# Side-chain preferences of a nanobody against a Bacteroidota phage envelope protein

## The sequences and the site

The target was a phage envelope protein from Bacteroidota, or possibly one domain of it: MFTIDQIKAAHEKVKSGADFPNYIQDLINLGVKGYDTIVSDGSVSYLGDNGFAASTEKKYDTLAVAAVANKERFIEFLVMHQDGQTDYYTFCQHAAQCGIAKWRVDIIEMSCTYYDTAENPILIEKIPA

The starting binder was a nanobody (VHH) of 121 residues: QVQLVESGGGVVQPGRSLRLSCAASGFTFSNSAMGWYRQAPGKQRELVARISSSGSSINYADSVKGRFTISRDNSKNTMYLQMNSLKPEDTAVYYCAAIANLPYFGQLPYWGQGTQVTVSS

Structure prediction before any mutation:
């Protein structure tokens, strides 16, 4: 069973985007199957086998997540963020405004799925292997 | 695999110019924001200039504004830094960076190997 401290230690070794495959392998070796980032407070829930989960603490004051998702507007904000135009907190505010409640990384499928408040998938990104 | 290869560094006298190039491969260059960073001996690596994927948004460090110009040619997968009116304090290793603001991973750039720029009389 993994701990948040073990995950933090793996993340601290990451200095470059080129380290991402090694980070993913470290998570696999710890038994992590995926992780959810919660838009409303910035916490991350790491999922393991047999329903095991460990979560980080909240990172910011609660953001109100819009009840109805706006996929097109979210994609615009996501592209802006990927383009370096917004910091992480601003991106989270934009995601909340667009009705995105969380995103989930699936390490086995190597995908990132963005969900609305009703657990509907709104956008799926493939994570490069 | 992501590869970033810098070129154009060298030794020059103060007041002269250099043009750095960064050849990119292993990703869709036209979808990635790019940057130039520099690191002088004993100092932290610092941002020099950043350019959005389309080239429509550009930022410079205050120390280089008006002297340096970042640009990109998406048809050649290449980013450039035109460095005019060079000063001894510009001496550093210059790194090309591909910005990776990815919600599933974080905001860590991919780095090139660097090219040395030395400004001395």
């Amino acid at each position: 069973m993994f701990t948040i401290d073990q995950i933090k230690a793996a993340h601290e070794k990451v200095k470059s985007g080129a380290d991402f495959p090694n980070y993913i392998q470290d998570l696999i070796n710890l038994g992590v199957k995926g992780y959810d980032t919660i838009v409303s407070d910035g916490s991350v829930s790491y999922l393991g086998d047999n329903g095991f989960a460990a979560s980080t603490e909240k990172k910011y004051d609660t953001l109100a997540v819009a009840a109805v998702a706006n996929k097109e507007r979210f994609i615009e904000f996501l592209v802006m963020h990927q383009d370096g135009q917004t910091d992480y907190y601003t991106f989270c505010q934009h995601a909340a405004q667009c009705g995105i409640a969380k995103w989930r990384v699936d390490i086995i499928e190597m995908s990132c799925t963005y969900y609305d408040t009703a657990e509907n998938p709104i956008l799926i990104e493939k994570i490069p292997a | 695999q992501v590869q970033l290869v810098e070129s154009g560094g060298g030794v020059v006298q103060p007041g002269r110019s250099l043009r750095l190039s960064c050849a990119a491969s292993g990703f869709t260059f036209s979808n990635s924001a790019m940057g130039w960073y520099r690191q002088a001996p004993g100092k932290q690596r610092e941002l020099v200039a950043r350019i959005s994927s389309s080239g429509s948004s550009i930022n410079y460090a205050d120390s280089v504004k008006g002297r340096f110009t970042i640009s990109r040619d998406n048809s050649k997968n290449t980013m450039y830094l035109q460095m005019n009116s060079l000063k001894p304090e510009d001496t550093a290793v210059y790194y090309c960076a591909a910005i990776a603001n990815l919600p599933y991973f974080g905001q860590l750039p991919y780095w090139g190997q660097g090219t040395q720029v030395t400004v001395s009389s």

All structures and binding outcomes described here were predicted by a model, and none was measured. Residues are numbered sequentially along each chain, without an antibody numbering scheme.

The nanobody engaged the target mainly through its third complementarity-determining region (CDR3). The tip of this loop lay against a largely hydrophobic target surface that included Phe20, Tyr23, Phe91 and Trp103, while its base ran alongside target Lys15 to Ala18. CDR1 and CDR2 met the target at Asp83. Each round applied one or two swaps to the current lead, the best design up to that point, and was judged against it.

## The Asp83 contact and the tip of CDR3

Round 1 made the CDR2 swap S53V, and the modelled interface deteriorated. Binder Ser53 had hydrogen-bonded to target Asp83 through both its backbone and its side chain. Valine has no hydroxyl to offer a carboxylate, which may explain the loss, although the variant could not be placed reliably on the target.

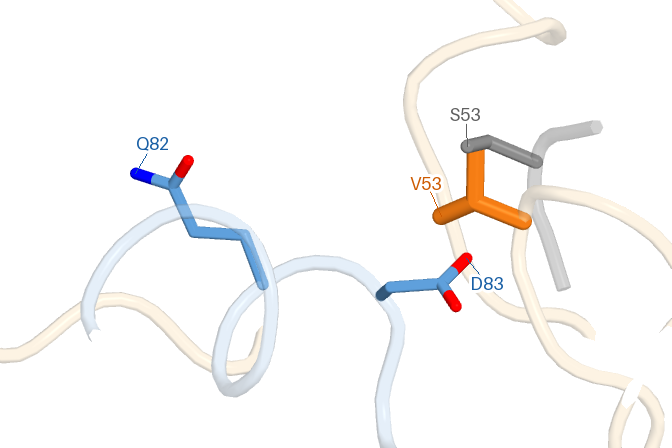
The S53V swap near target Gln82 and Asp83, with the old side chain in gray, the new one in orange and target residues in blue. Only one of the repeated predictions is pictured each time, with dashes for its possible hydrogen bonds; only those that persist from model to model count as bonds in the text.

In round 2, F105Y at the CDR3 tip made binding less likely, by the model. Binder Phe105 had rested against target Val14, Gly17, Phe20 and Tyr23, whereas the tyrosine variant had no dependable pose. The added hydroxyl may have been hard to accommodate in these mostly nonpolar surroundings.

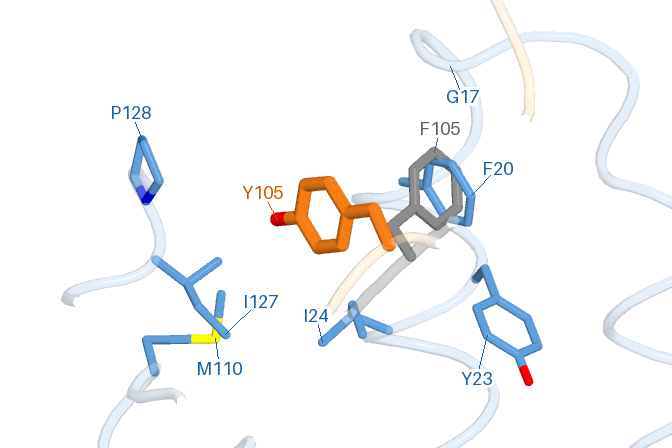
F105Y among target residues including Gly17, Phe20, Tyr23 and Ile127.

Round 3 introduced A33P in CDR1, and the modelled interface improved. Binder Ala33 had touched only target Asp83, and proline reached Gln82 as well. In CDR3, Phe105 gained packing and a backbone hydrogen bond with target His11 but left Gly17, Leu108 moved from target Val14 to Gly17, and Gln107 lost its hydrogen bond to target His81. The proline ring plausibly added contact surface and stiffened CDR1, though the distant changes may also have contributed. This variant became the current lead.

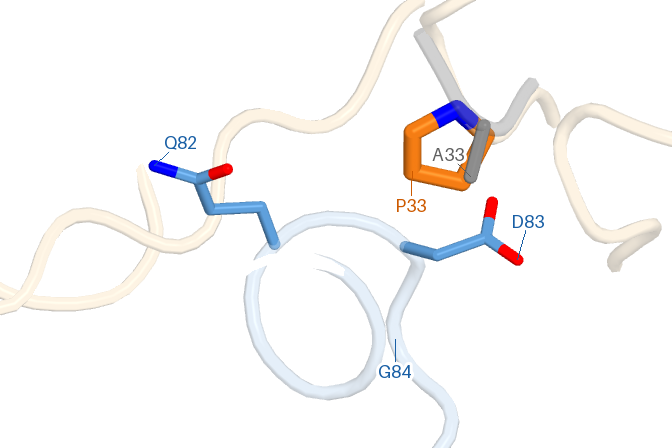
A33P beside target Gln82, Asp83 and Gly84.

With Y104K in round 4, the design was far less likely to bind, by the model. Binder Tyr104, at the CDR3 tip, had lain against target Phe20, Val105, Cys112 and Ile127, with its backbone hydrogen-bonded to target Tyr35. No trustworthy complex emerged for lysine, which probably suffered from bringing a charge to a hydrophobic patch and from lacking a ring.

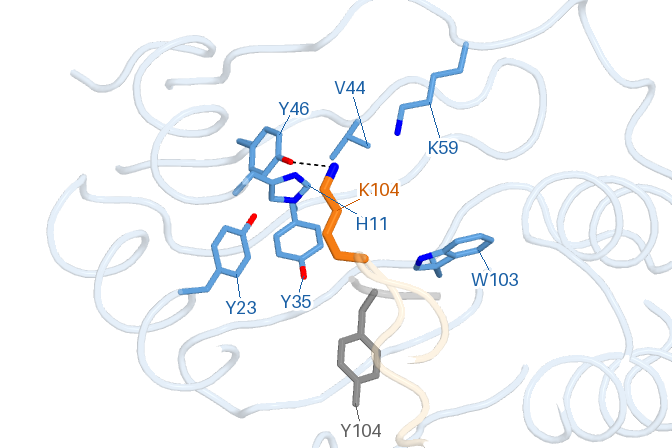
Y104K with target residues including His11, Tyr23, Tyr35 and Trp103.

## CDR3 from tip to base

Round 5 tested Y110W at the base of CDR3 and left the modelled interface essentially unchanged. Tryptophan lay against target Gly17 just as tyrosine had. Glycine leaves its backbone accessible to a flat ring, and either aromatic residue apparently served. The current lead kept Tyr110.

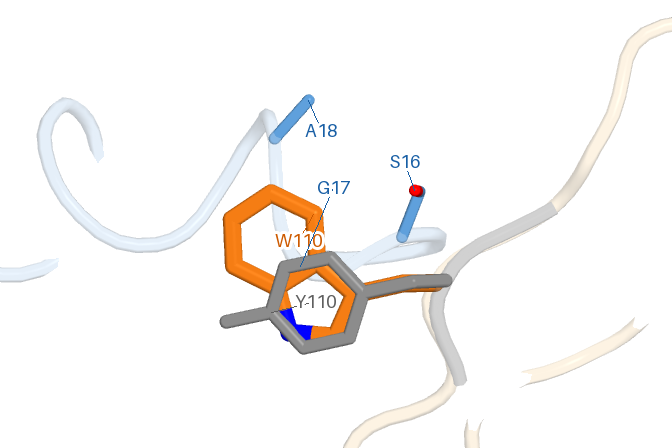
Y110W next to target Ser16, Gly17 and Ala18.

Round 6 combined F105W + L108F, and the modelled interface deteriorated sharply. Binder Phe105 had contacted target His11, Val14, Phe20 and Tyr23, and binder Leu108 had contacted target Gly17 and Phe20. The variant could not be positioned with confidence. Enlarging two side chains that shared Phe20 may have crowded the site, but neither swap was tested alone.

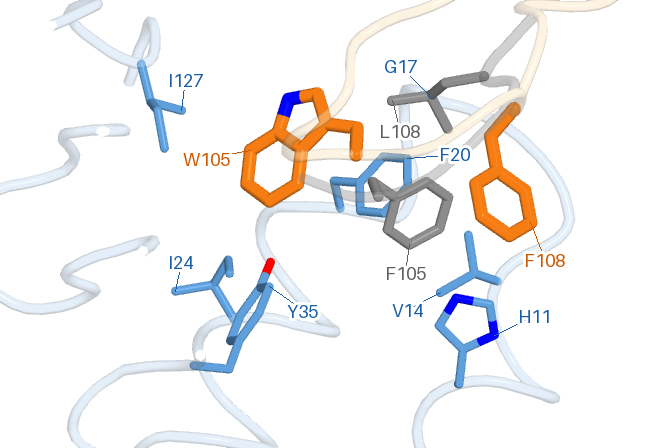
F105W + L108F amid target residues including His11, Val14, Gly17 and Phe20.

F105T, in round 7, lowered the predicted likelihood of binding. Threonine kept the contact with target Phe20 but lost His11, Val14 and Tyr23, and binder Leu108 slipped off Phe20. New contacts from binder Arg50, Leu102 and Gln107, to target Gly84, Gln82 and His81 respectively, did not compensate. Together with round 2, this suggested a pocket suited to a nonpolar side chain of about phenylalanine's size.

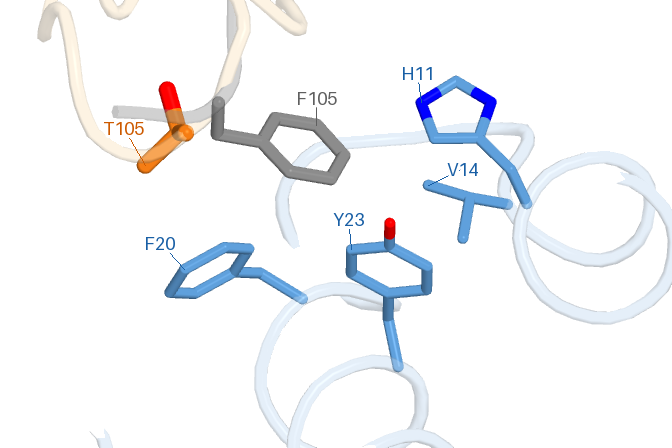
F105T with target His11, Val14, Phe20 and Tyr23.

Round 8 paired P103Y + P109Q, which made binding far less likely, by the model. Binder Pro103 had nestled among target Leu78, Phe91, Trp103 and Tyr114, with a backbone hydrogen bond to Trp103, while binder Pro109 had bonded backbone to backbone with target Gly17. The variant had no reliable pose. Tyrosine may have been too bulky for the recess that held proline, although the two swaps could not be separated.

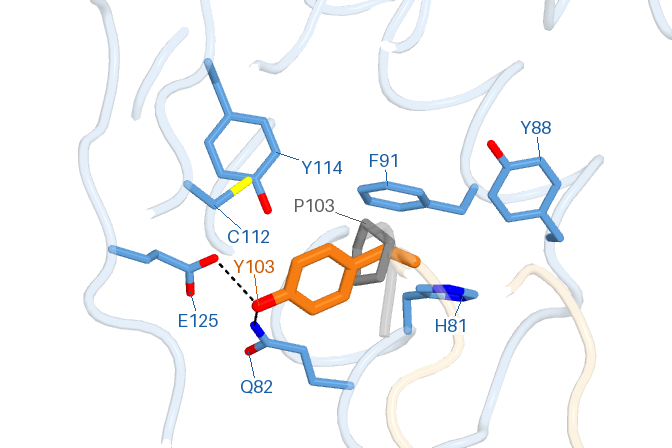
P103Y with target residues including His81, Tyr88, Phe91 and Tyr114.

After Y104I in round 9, the modelled interface deteriorated severely. The tyrosine's contacts with target Phe20, Val105, Cys112 and Ile127 gave way to an uncertain placement of the binder. Since isoleucine is hydrophobic, charge alone could not account for this position's sensitivity, and the reach or flatness of the ring probably mattered.

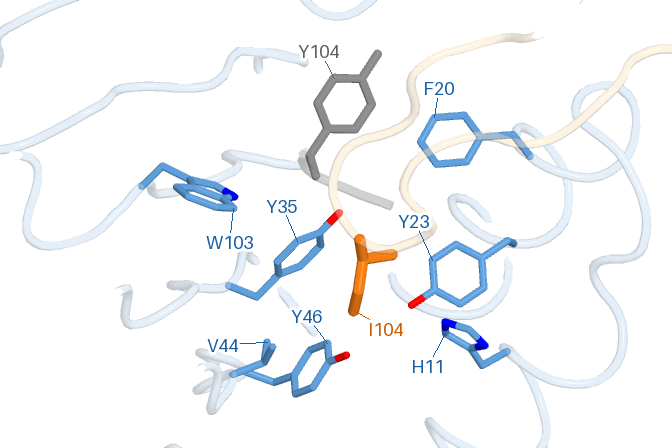
Y104I with target residues including Phe20, Tyr23, Tyr35 and Trp103.

## Around target Gly17 and Gln82

Round 10 placed P109F near the base of CDR3, and the modelled interface improved greatly. The local contact stayed the same, a backbone-to-backbone hydrogen bond with target Gly17. Elsewhere, binder Asn101 moved its hydrogen bond from the backbone of target His81 to that of Gln82, and binder Pro103 gained contact with His81. These small shifts did not readily explain so large a gain, but removing proline's backbone constraint may have let the loop settle better. The swap joined A33P in the current lead.

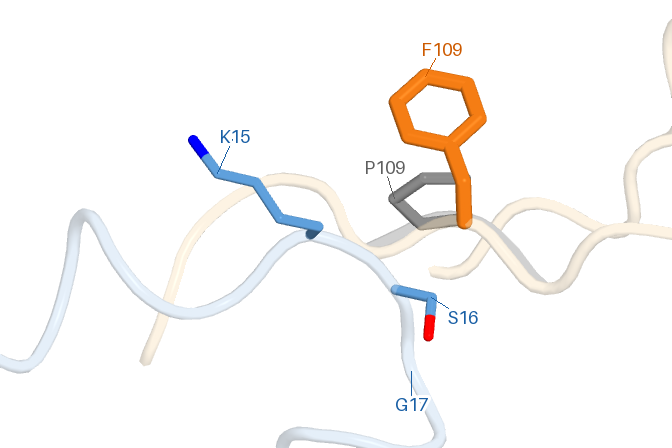
P109F alongside target Lys15, Ser16 and Gly17.

The Y110Q variant of round 11 was less likely to bind, by the model. Where tyrosine had rested on target Gly17, glutamine only grazed Ser16, Gly17 and Ala18. Binder Asn101 returned to its earlier bond with target His81, and binder Pro33 and Ser53 gained contacts around target Asp83 and Gly84. A flexible amide seemed a poor substitute for an aromatic face.

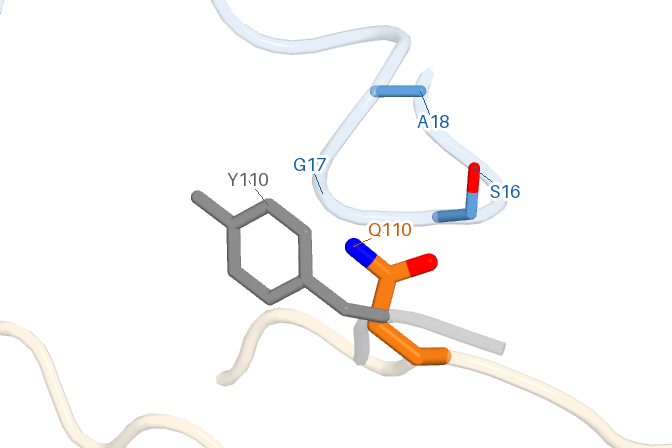
Y110Q near target Ser16, Gly17 and Ala18.

In round 12, N101E + Y110A caused the modelled interface to deteriorate. Binder Glu101 still touched target His81 but lost asparagine's packing and hydrogen bond with Gln82, and binder Ala110 made no lasting target contact. A glutamate side chain cannot donate a hydrogen bond as an amide does, and alanine has no ring to cover target Gly17, so either swap could have been responsible.

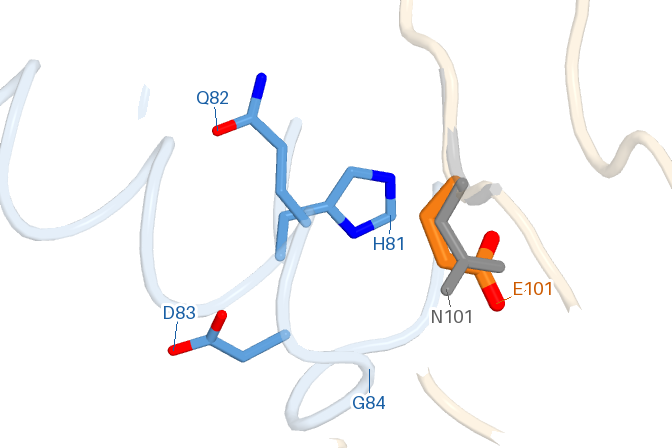
N101E beside target His81, Gln82, Asp83 and Gly84.

Round 13 brought S57Y + F109L, and binding became more likely, by the model. In CDR2, Ser57 had made no persistent contact, whereas the longer Tyr57 reached target Gln85. Binder Leu109 kept the backbone bond to target Gly17 and added one from its backbone to Ser16. Nearby, framework Trp111 gained packing against target Ser16 and a hydrogen bond to the backbone of Lys15. Both regions thus gained contacts, and neither swap could be credited alone. Both were carried into the current lead.

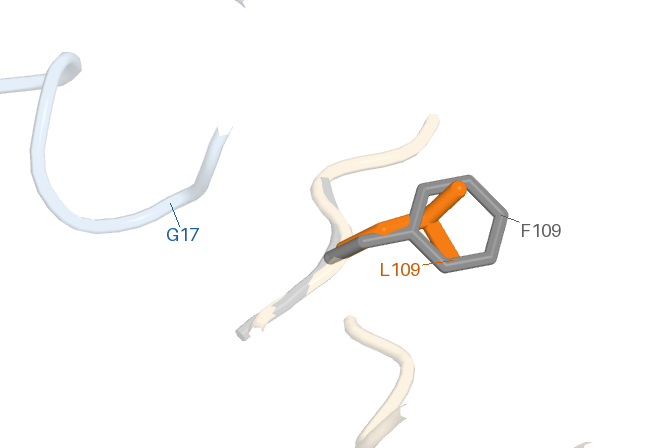
F109L next to target Gly17.

Y110K followed in round 14, with a large deterioration of the modelled interface. Lysine lay against target Ser16 instead of Gly17. Among other shifts, binder Asn101 lost its contacts with target Gln82, and binder Tyr104 parted from target Val105. Like glutamine, lysine lacked a ring, which suggested that an aromatic residue here helped to seat the rest of CDR3.

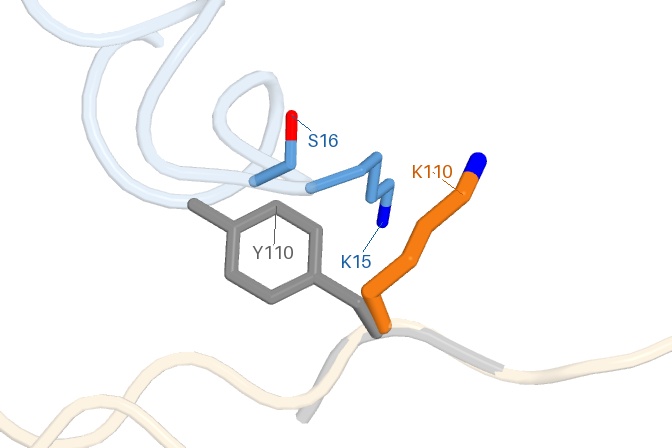
Y110K near target Lys15 and Ser16, with the old binder laid onto the new pose.

## CDR2 and the CDR3 contacts

Round 15 made the CDR2 swap S52K, leaving the design far less likely to bind, by the model. Binder Ser52 had only brushed target Asp83 and Gln85, and lysine merely brushed Asp83 despite their opposite charges. Binder Tyr57 lost target Gln85, and binder Trp111 lost target Lys15 and Ser16. The long side chain may have disturbed the binder's seating where serine had left room.

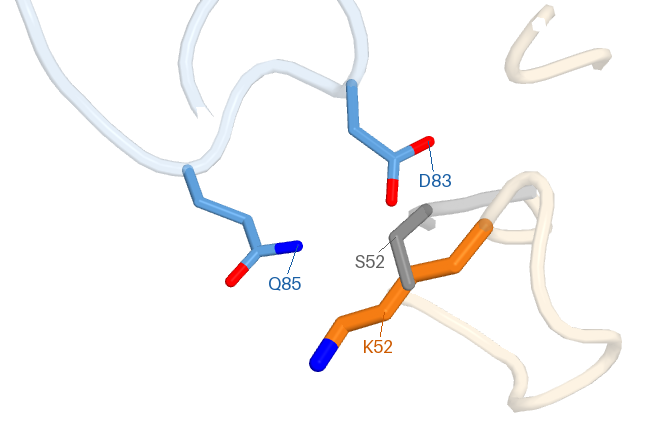
S52K with target Asp83 and Gln85.

Under S53N + L109S in round 16, the modelled interface deteriorated markedly. Binder Asn53 touched target Asp83 without serine's hydrogen bonds. Binder Ser109 kept the backbone bond to target Gly17 but not that to Ser16, and binder Trp111 lost its hold on target Lys15 and Ser16. The loss at Asp83 was consistent with round 1, though the damage could have arisen at either position.

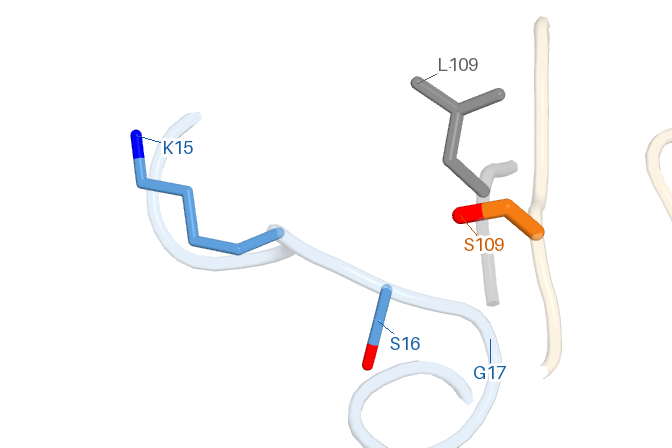
L109S alongside target Lys15, Ser16 and Gly17.

Round 17 tested Y104L, and the predicted likelihood of binding fell steeply. Tyrosine had spanned target Phe20, Val105, Cys112 and Ile127, while the leucine variant yielded no credible pose. Leucine thus behaved like isoleucine and lysine, supporting the inference that an aliphatic chain could not replace this ring.

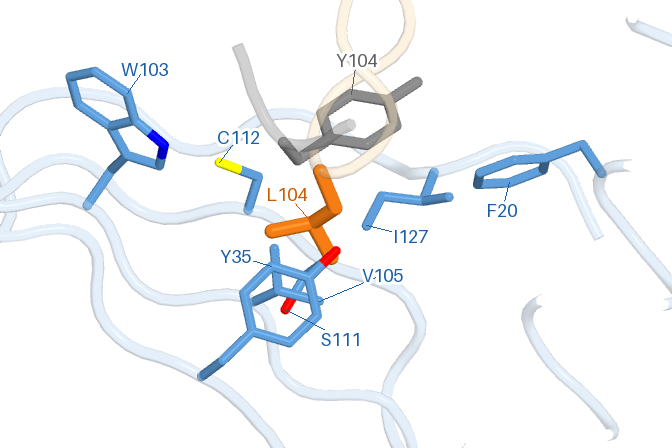
Y104L laid onto the earlier design's pose, with target residues including Phe20, Tyr35, Val105, Cys112 and Ile127.

## The interface as a whole

The best design was the lead from round 13, which differed from the start by A33P + S57Y + P109L. By the model, it was far more likely to bind than the starting nanobody, and its interface was predicted with confidence.

Its sequence was: QVQLVESGGGVVQPGRSLRLSCAASGFTFSNSPMGWYRQAPGKQRELVARISSSGSYINYADSVKGRFTISRDNSKNTMYLQMNSLKPEDTAVYYCAAIANLPYFGQLLYWGQGTQVTVSS

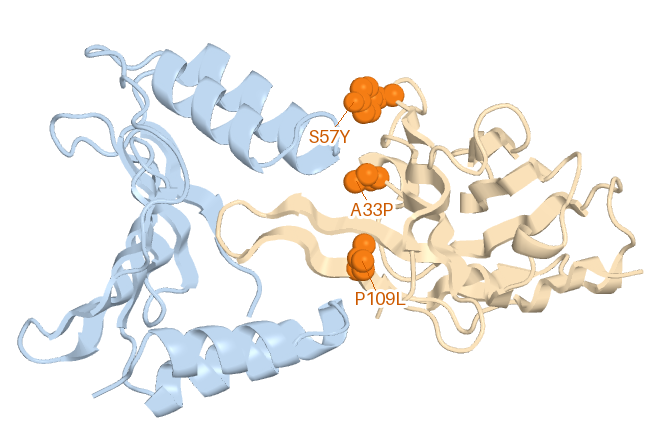
The whole final complex, with the target in pale blue, the binder in pale orange and the side chains that differ from the start as orange spheres.

At the target's hydrophobic surface, the predictions favored a CDR3 tip of Pro103, Tyr104 and Phe105. Binder position 104 appeared to need its ring, since lysine, isoleucine and leucine were all strongly disfavored. Position 105 preferred phenylalanine to both tyrosine and threonine. Binder Pro103 and Leu108 were well packed, but each was changed only within a pair, so the case for keeping them was less direct.

Along target Lys15 to Gly17, the predictions favored tyrosine or tryptophan at binder position 110, with Trp111 alongside. Binder position 109 bonded through its backbone and did better with phenylalanine than with proline, while leucine served in the best design together with Tyr57. Around target His81 to Gln85, the favored binder residues were Pro33, a small Ser52 and a hydrogen-bonding Ser53, with Asn101 and Tyr57 supported only by paired swaps.

The changes to avoid, by the model, were removing the rings at binder positions 104, 105 and 110, adding bulk to the closely packed CDR3 tip, giving up the hydrogen bonds to target Asp83, and placing lysine at binder position 52, 104 or 110.